# An antibody Fv against a DJ-1/PfpI family protein

A tyrosine, set beside a lysine in a helix, stands out among the many acidic residues at this site on a DJ-1/PfpI family protein from Campylobacterales.

Target sequence: MARVCVPLAKGFEEIEAVSLIDVMRRGGIDVVVAGVNEELVTGANGITLKADTDIKYVIADDLDMIVLPGGWDGTYALAENPTVQQLLKEMQAKEKIVGAICAAP

Starting Fv: VH: QVQLQQSGAEVMKPGASVKISCKGTGYTFTKHTLEWVKQRPGHGLERIGEIDPFDGSTNYNEKFRGKATFTADKSSKTAYMQLSSLTSEDSAVYYCAREAEGGGGLEYWGQGTSVTVSS VL: DVLMTQTPLSLPVSLGDQASISCRSSQSLDNGNLKNFLEWYLQKPGQSPKLLIYKVSNRASGVPDRFSGSGSGTDFTLKISRVEAEDLGVYYCFQSGNFTKTFGGGTKLEIK

Backbone model:
């Protein structure tokens, strides 16, 4: 079963995040929703999602893909976070899929 | 070498507050969370919670919400835990600890800070 | 929250004996991202805890190979093949890999 990480930081775009999570799970994909030291993450439009785990416990070897949802503040927070940066570098080094939606790099 | 140096022992009166420090050296302070752990005399280890010094975000064991408050100072590379409204049940040794990279466990521990609340 | 139950509470041994300590979680650690984040610590009197095992079976730096960890799901075991005096103290299991993290109650390894 493919395994995909969707990291969330405060200010993430809810439509994009929920659509990614929902569509992929309906397709039989194992989706891990990861917060950045916060279990309850509030998006740009005030909707709060409960993360499955903390991003620091997400291991590149266990993933096939990581997908960054959009949202100006949420994407920026993820991009500058050292733990997220390290995970992205490991995904790239292992030639795994790194995706982004709207306003992401 | 990674080192976590904690502040010295404290003797406090009931109802007071105390602030314990944990200074991290030998690594990039903002790249790792710090865990706080309580151990009462004759009891086991109890996780209090953690702080991410990068953005100051915190995660508390619910039992300690309102009792413990974490802060961190990037410039001095020091994390703090404040305990409020002290009672005899707060008498314990308190540890700070940092994970090894890649989720490799709490490899680095402070020496512990003894807090005694005298009745 | 995930409850971690250790057995036995006290384990009297003779030096050179094999020792086995059990840790059971109230929910499987093989679900979601809790997979394989189970650690073992030793605390000697008057000292800070010391990491022995991380991710179920990986020995931390400097830990002798007489220590081994195993298990999955809800049941985990720390084994010491030949107990030495320096191994005496209290052993704790610890589940992590999520926002809630929990120590077991401890097992005291002591001389008969």
């Amino acid at each position: 079963m493919a395994r995909v990480c969707v990291p969330l930081a405060k200010g993430f775009e809810e439509i994009e995040a929920v659509s990614l999570i929902d569509v992929m799970r309906r397709g039989g994909i194992d989706v891990v929703v990861a917060g950045v030291n916060e279990e309850l993450v509030t998006g740009a439009n005030g909707i709060t999602l409960k993360a499955d785990t903390d991003i620091k416990y997400v291991i590149a070897d266990d993933l096939d893909m990581i997908v960054l949802p959009g949202g100006w503040d949420g994407t920026y927070a993820l991009a500058e976070n050292p733990t997220v940066q390290q995970l992205l570098k490991e995904m790239q080094a292992k030639e795994k899929i790194v995706g982004a939606i709207c306003a992401a790099p | 070498q990674v080192q976590l140096q904690q502040s010295g022992a404290e003797v406090m009166k009931p109802g007071a507050s105390v602030k314990i420090s944990c200074k991290g050296t030998g690594y990039t302070f903002t790249k790792h969370t710090l865990e706080w752990v309580k151990q009462r005399p004759g009891h086991g280890l109890e996780r209090i919670g953690e702080i991410d010094p990068f953005d100051g975000s915190t995660n508390y064991n619910e039992k300690f919400r309102g009792k413990a408050t974490f802060t961190a100072d990037k410039s001095s590379k020091t994390a703090y835990m404040q305990l409020s409204s002290l009672t005899s049940e707060d008498s314990a040794v308190y540890y700070c600890a940092r994970e090894a990279e890649g989720g490799g466990g709490l490899e680095y521990w402070g020496q512990g800070t003894s807090v005694t609340v005298s009745s | 929250d995930v409850l971690m139950t250790q057995t036995p509470l006290s384990l009297p041994v003779s030096l050179g004996d094999q020792a086995s300590i059990s840790c059971r979680s109230s929910q499987s650690l093989d679900n979601g991202n809790l997979k394989n984040f189970l650690e073992w610590y030793l605390q000697k009197p008057g000292q800070s805890p010391k990491l022995l095992i991380y991710k179920v079976s990986n020995r931390a730096s400097g830990v002798p190979d007489r220590f081994s960890g195993s298990g999955s799901g809800t049941d985990f075991t720390l084994k010491i093949s030949r107990v030495e005096a320096e191994d005496l103290g209290v052993y704790y299991c610890f589940q992590s890999g999520n926002f809630t993290k929990t120590f077991g109650g401890g097992t005291k390894l002591e001389i008969k």

All structures and binding outcomes here come from predictions of the interface, and no experiment supports them. Numbering runs sequentially along each chain, and binder residues are marked VH or VL. Each variant is made from the best design so far and compared with it.

## CDR-L3 and the target's loops

Q: VL Phe99 in CDR-L3 rests against target Asn37, Glu38, Glu39, Ala51, Thr53 and Asp54. What happens with leucine in its place?

A: Computed binding goes down sharply. The variant has no reliable pose from which to read new contacts. Leucine is hydrophobic too, but probably cannot cover this broad patch as a flat ring does.

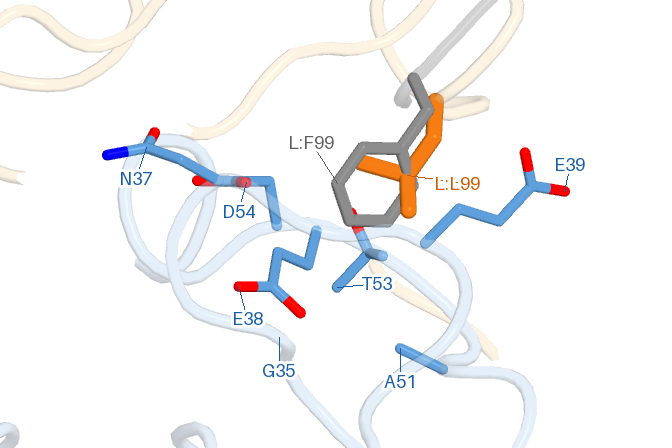
Leucine (orange) in place of VL Phe99 (gray), with target residues in blue, including Asn37, Glu38, Glu39 and Asp54. Here and below, any dashes link polar atoms that lie close in one sampled model; only those that persist from model to model count as bonds in the text.

Q: Next door, VL Asn98 only grazes target Asp52, Thr53 and Tyr57. How does leucine fare in its place?

A: Computed binding goes down, and the binder's placement becomes uncertain. Such faint original contacts do not explain the loss.

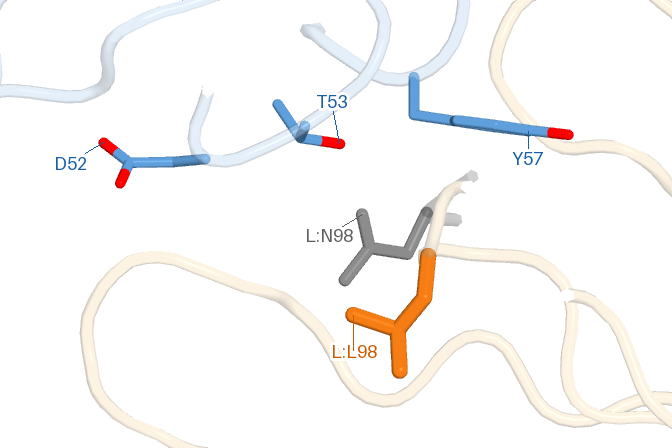
Leucine in place of VL Asn98, with target Asp52, Thr53 and Tyr57.

## CDR-H2 and target Pro82

Q: VH Phe54 lies against target Glu80, Asn81 and Pro82. What comes of tyrosine in its place?

A: Down goes computed binding, leaving no dependable pose. Tyrosine adds only a hydroxyl, which may lack room or a hydrogen-bond partner here.

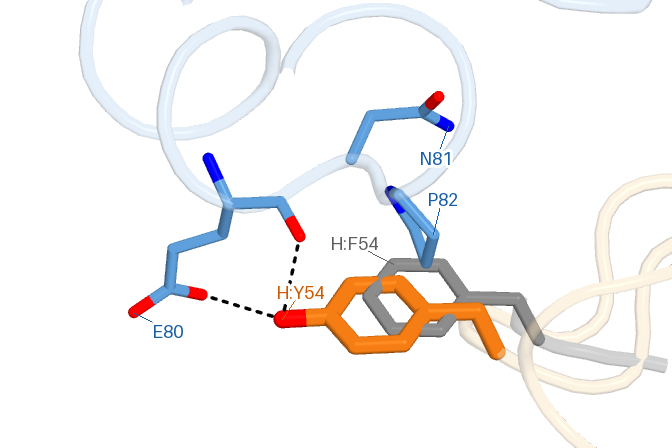
Tyrosine in place of VH Phe54, with target Glu80, Asn81 and Pro82.

## Around target Lys56

Q: VH Glu35 in CDR-H1 just reaches target Lys56. What does methionine do in its place?

A: Computed binding holds about level, and the replacement is not kept. Methionine finds no lasting target contact. VH Glu50 loses its salt bridge to target Lys56 but also escapes the like charge of target Asp54, while VH Glu99 stops packing against target Tyr57. The losses and the relief may cancel.

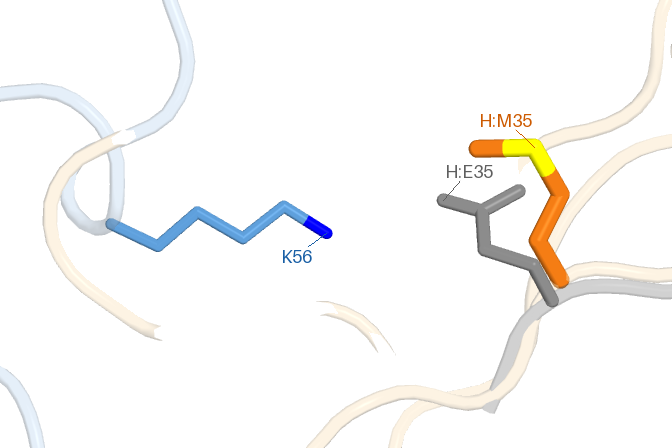
Methionine in place of VH Glu35, with target Lys56.

Q: VL Lys101 in CDR-L3 leans on target Tyr57 and hydrogen-bonds to it, close to the positive charge of target Lys56. What about valine in its place?

A: Computed binding is essentially unchanged, so lysine stays. Valine only brushes target Tyr57. VH Glu35 gains a salt bridge to target Lys56, VH Asp52 a hydrogen bond to target Asn37, and VL Ser96 packing against target Tyr57. Meanwhile VH Ser57 loses its backbone hydrogen bond to target Asn37, and VH Glu99 its hydrogen bond and packing with target Tyr57. This looks like an even trade.

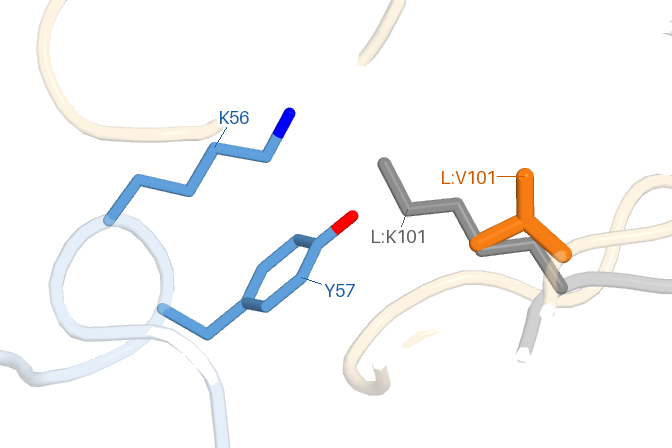
Valine in place of VL Lys101, with target Lys56 and Tyr57.

## The CDR-L1 and CDR-L3 surface

Q: The patch under VL Phe99 includes three target acids, Glu38, Glu39 and Asp54. What follows from lysine in place of the ring?

A: Computed binding goes far down, with no trustworthy pose. A complementary charge on a flexible chain apparently cannot make up for the ring's packing.

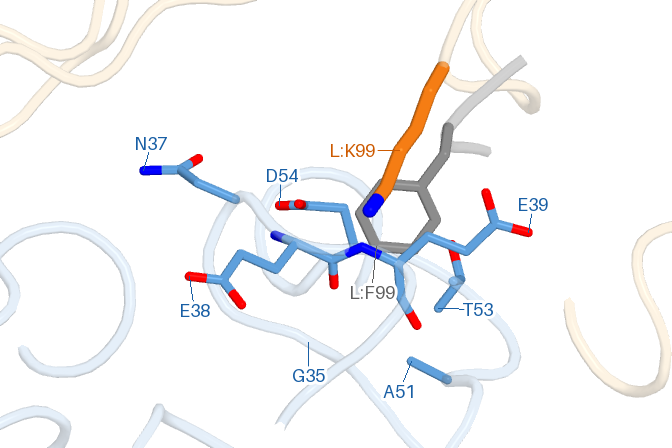
Lysine in place of VL Phe99, with target residues including Glu38, Glu39 and Asp54.

Q: VL Phe37 in CDR-L1 presses against target Tyr57. How does valine do in its place?

A: Computed binding goes down steeply, and the complex cannot be modelled with confidence. Valine is probably too short to reproduce the contact between two rings.

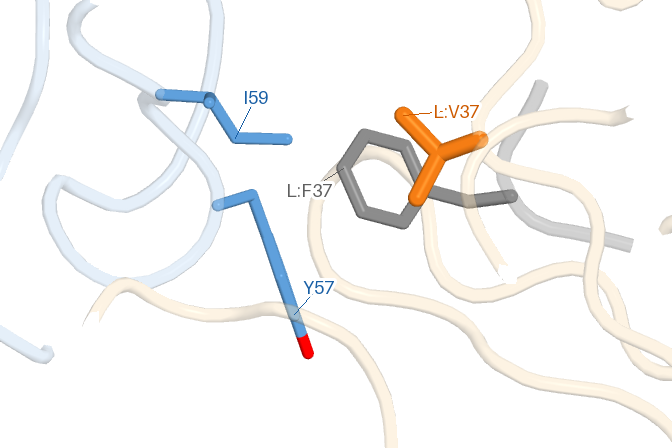
Valine in place of VL Phe37, with target Tyr57 and Ile59.

Q: And aspartate in place of VL Phe37, that same partner of target Tyr57?

A: Again computed binding goes far down, without a settled pose. Aspartate brings a charge that is costly to bury, but since neutral valine also does badly, the missing ring is the likelier shared cause.

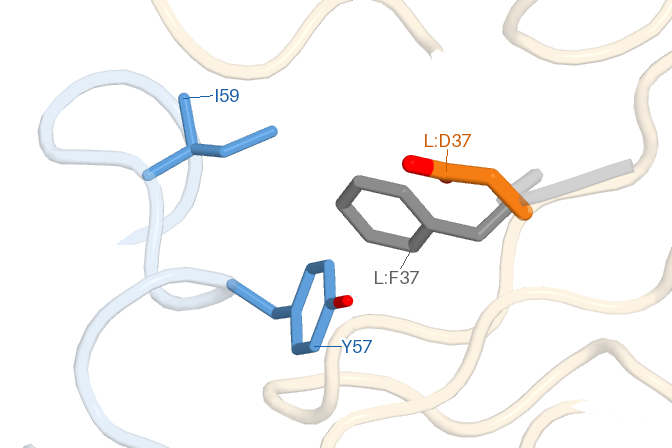
Aspartate in place of VL Phe37, laid onto the earlier design's pose, with target Tyr57 and Ile59.

Q: What about valine in place of VL Asn98, which skims target Asp52, Thr53 and Tyr57?

A: Computed binding barely moves, and asparagine is retained. Valine lightly touches target Tyr57, VH Asn59 gains a hydrogen bond to target Asn37, and VL Phe99 loses its packing with target Ala51. The position evidently tolerates a nonpolar residue, so leucine's trouble may be its length or shape.

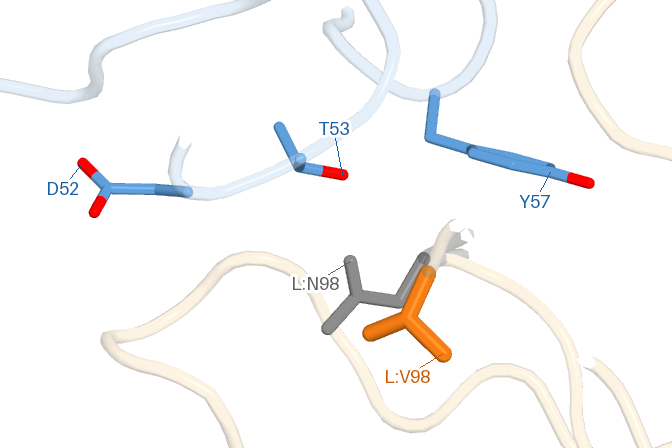
Valine in place of VL Asn98, with target Asp52, Thr53 and Tyr57.

Q: VL Phe99 spans the target loops bearing Asn37 and Asp54. What happens with methionine in its place?

A: Computed binding goes down by a wide margin, and no convincing pose emerges. With leucine, lysine and methionine all falling short, this position seems to need an aromatic ring's shape.

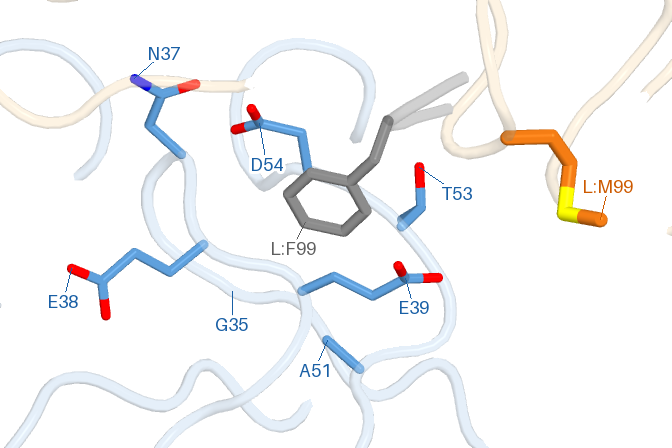
Methionine in place of VL Phe99, laid onto the earlier design's pose, with target residues including Asn37, Thr53 and Asp54.

Q: VL Gly97 in CDR-L3 makes a backbone hydrogen bond to target Thr53. What does tyrosine bring in its place?

A: Computed binding goes down, and the pose is uncertain. A bulky side chain may crowd the interface or alter a backbone shape that glycine permits.

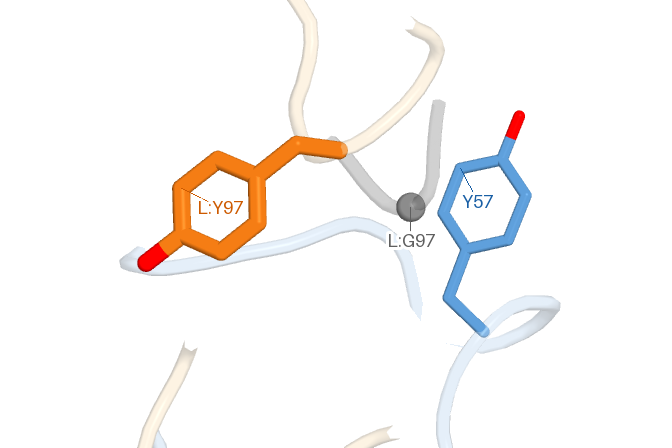
Tyrosine in place of VL Gly97, with target Tyr57.

## Facing target Asn37, Lys56 and Tyr57

Q: VH Glu50 in CDR-H2 forms a salt bridge with target Lys56 while sitting near negatively charged target Asp54. How does arginine fare in its place?

A: Computed binding goes down heavily, with no reliable placement. Arginine could in principle pair with the aspartate, but its bulk and repulsion from the lysine probably outweigh that.

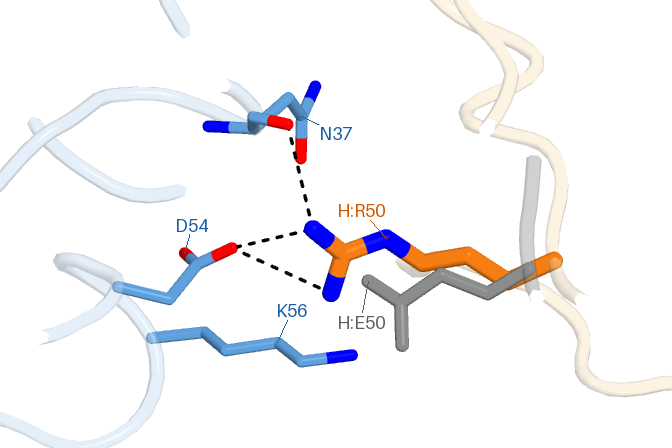
Arginine in place of VH Glu50, with target Asn37, Asp54 and Lys56.

Q: VL Lys101 packs and hydrogen-bonds with target Tyr57, near target Lys56. What about proline in its place?

A: Computed binding goes up greatly, and this variant becomes the best design so far. Proline scarcely touches target Tyr57, and the repulsion from target Lys56 is gone. As with valine, VH Glu35, VH Asp52 and VL Ser96 gain contacts while VH Ser57 and VH Glu99 lose them. Since valine brings no benefit, these contacts do not explain the gain. Proline's constrained backbone may hold CDR-L3 in a suitable shape.

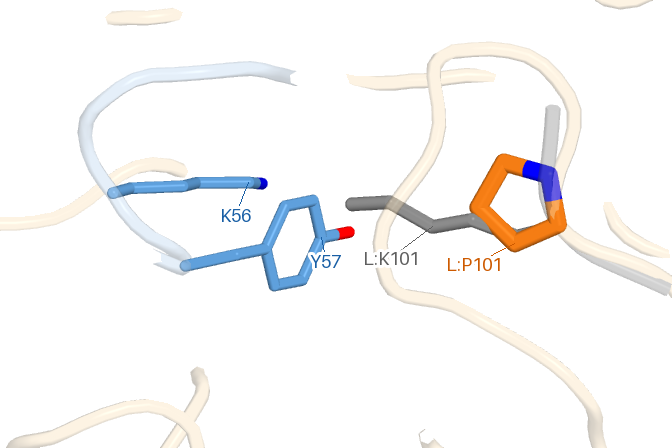
Proline in place of VL Lys101, with target Lys56 and Tyr57.

Q: With VL Pro101 present, VH Glu99 in CDR-H3 makes only glancing contact with target Lys56 and Tyr57. What does tyrosine do in its place?

A: Computed binding goes up, and the replacement is carried forward. The new ring lies against both residues, with a hydrogen bond to target Tyr57. VL Lys55 gains a salt bridge to target Asp62, although target Lys56 loses its hydrogen bond with VH Thr33 and its salt bridge with VH Glu35. Tyrosine probably fills space that glutamate leaves loosely packed.

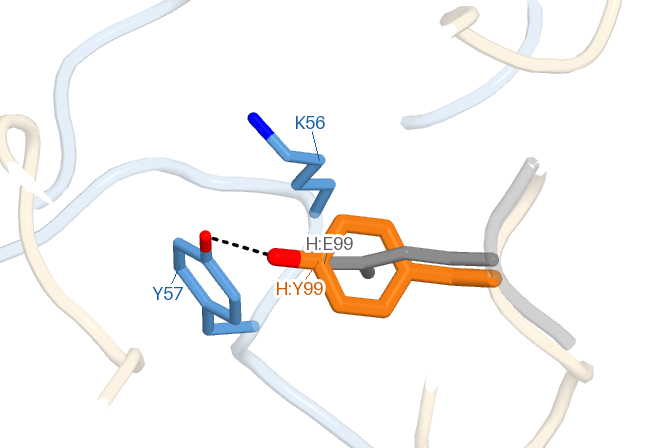
Tyrosine in place of VH Glu99, with target Lys56 and Tyr57.

Q: VH Asp52 in CDR-H2 sits against target Asn37 and hydrogen-bonds to it. What comes of histidine in its place?

A: Computed binding goes down, so aspartate stays. Histidine keeps both contacts, VH Glu35 regains its salt bridge to target Lys56, and VL Gly32 adds a backbone hydrogen bond to target Arg3. VL Phe99, however, no longer packs against target Asn37. That loss may matter, but the contacts give no clear explanation.

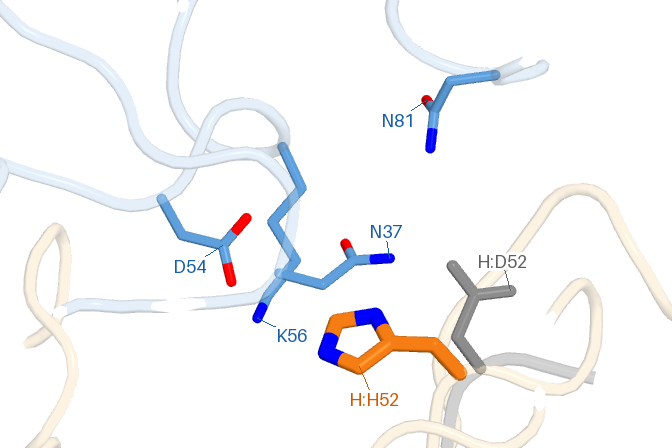
Histidine in place of VH Asp52, with target Asn37, Asp54, Lys56 and Asn81.

## The whole interface

The best design overall has proline in place of VL Lys101 and tyrosine in place of VH Glu99. Its computed binding is far above the start's, and its interface is predicted with moderate confidence.

Final Fv: VH: QVQLQQSGAEVMKPGASVKISCKGTGYTFTKHTLEWVKQRPGHGLERIGEIDPFDGSTNYNEKFRGKATFTADKSSKTAYMQLSSLTSEDSAVYYCARYAEGGGGLEYWGQGTSVTVSS VL: DVLMTQTPLSLPVSLGDQASISCRSSQSLDNGNLKNFLEWYLQKPGQSPKLLIYKVSNRASGVPDRFSGSGSGTDFTLKISRVEAEDLGVYYCFQSGNFTPTFGGGTKLEIK

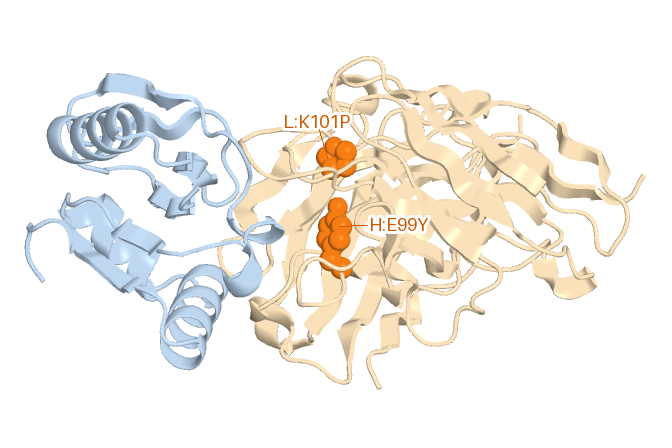
The final complex, with the target pale blue, the binder pale orange, and the side chains of VL Pro101 and VH Tyr99 as orange spheres.

The predictions favor aromatic rings across this polar surface: VL Phe99 over the target loops around Asn37 and Asp54, VL Phe37 against target Tyr57, VH Tyr99 against target Lys56 and Tyr57, and VH Phe54 against target Glu80 and Pro82. They also favor acids at VH Glu50 and VH Asp52, facing target Lys56 and Asn37 respectively. In CDR-L3 they prefer VL Gly97 and VL Pro101, probably for backbone shape.

The changes to avoid, by these predictions, are non-aromatic replacements for VL Phe37 or Phe99, a hydroxyl on VH Phe54, arginine in place of VH Glu50, histidine in place of VH Asp52, a bulky ring at VL Gly97, and leucine in place of VL Asn98.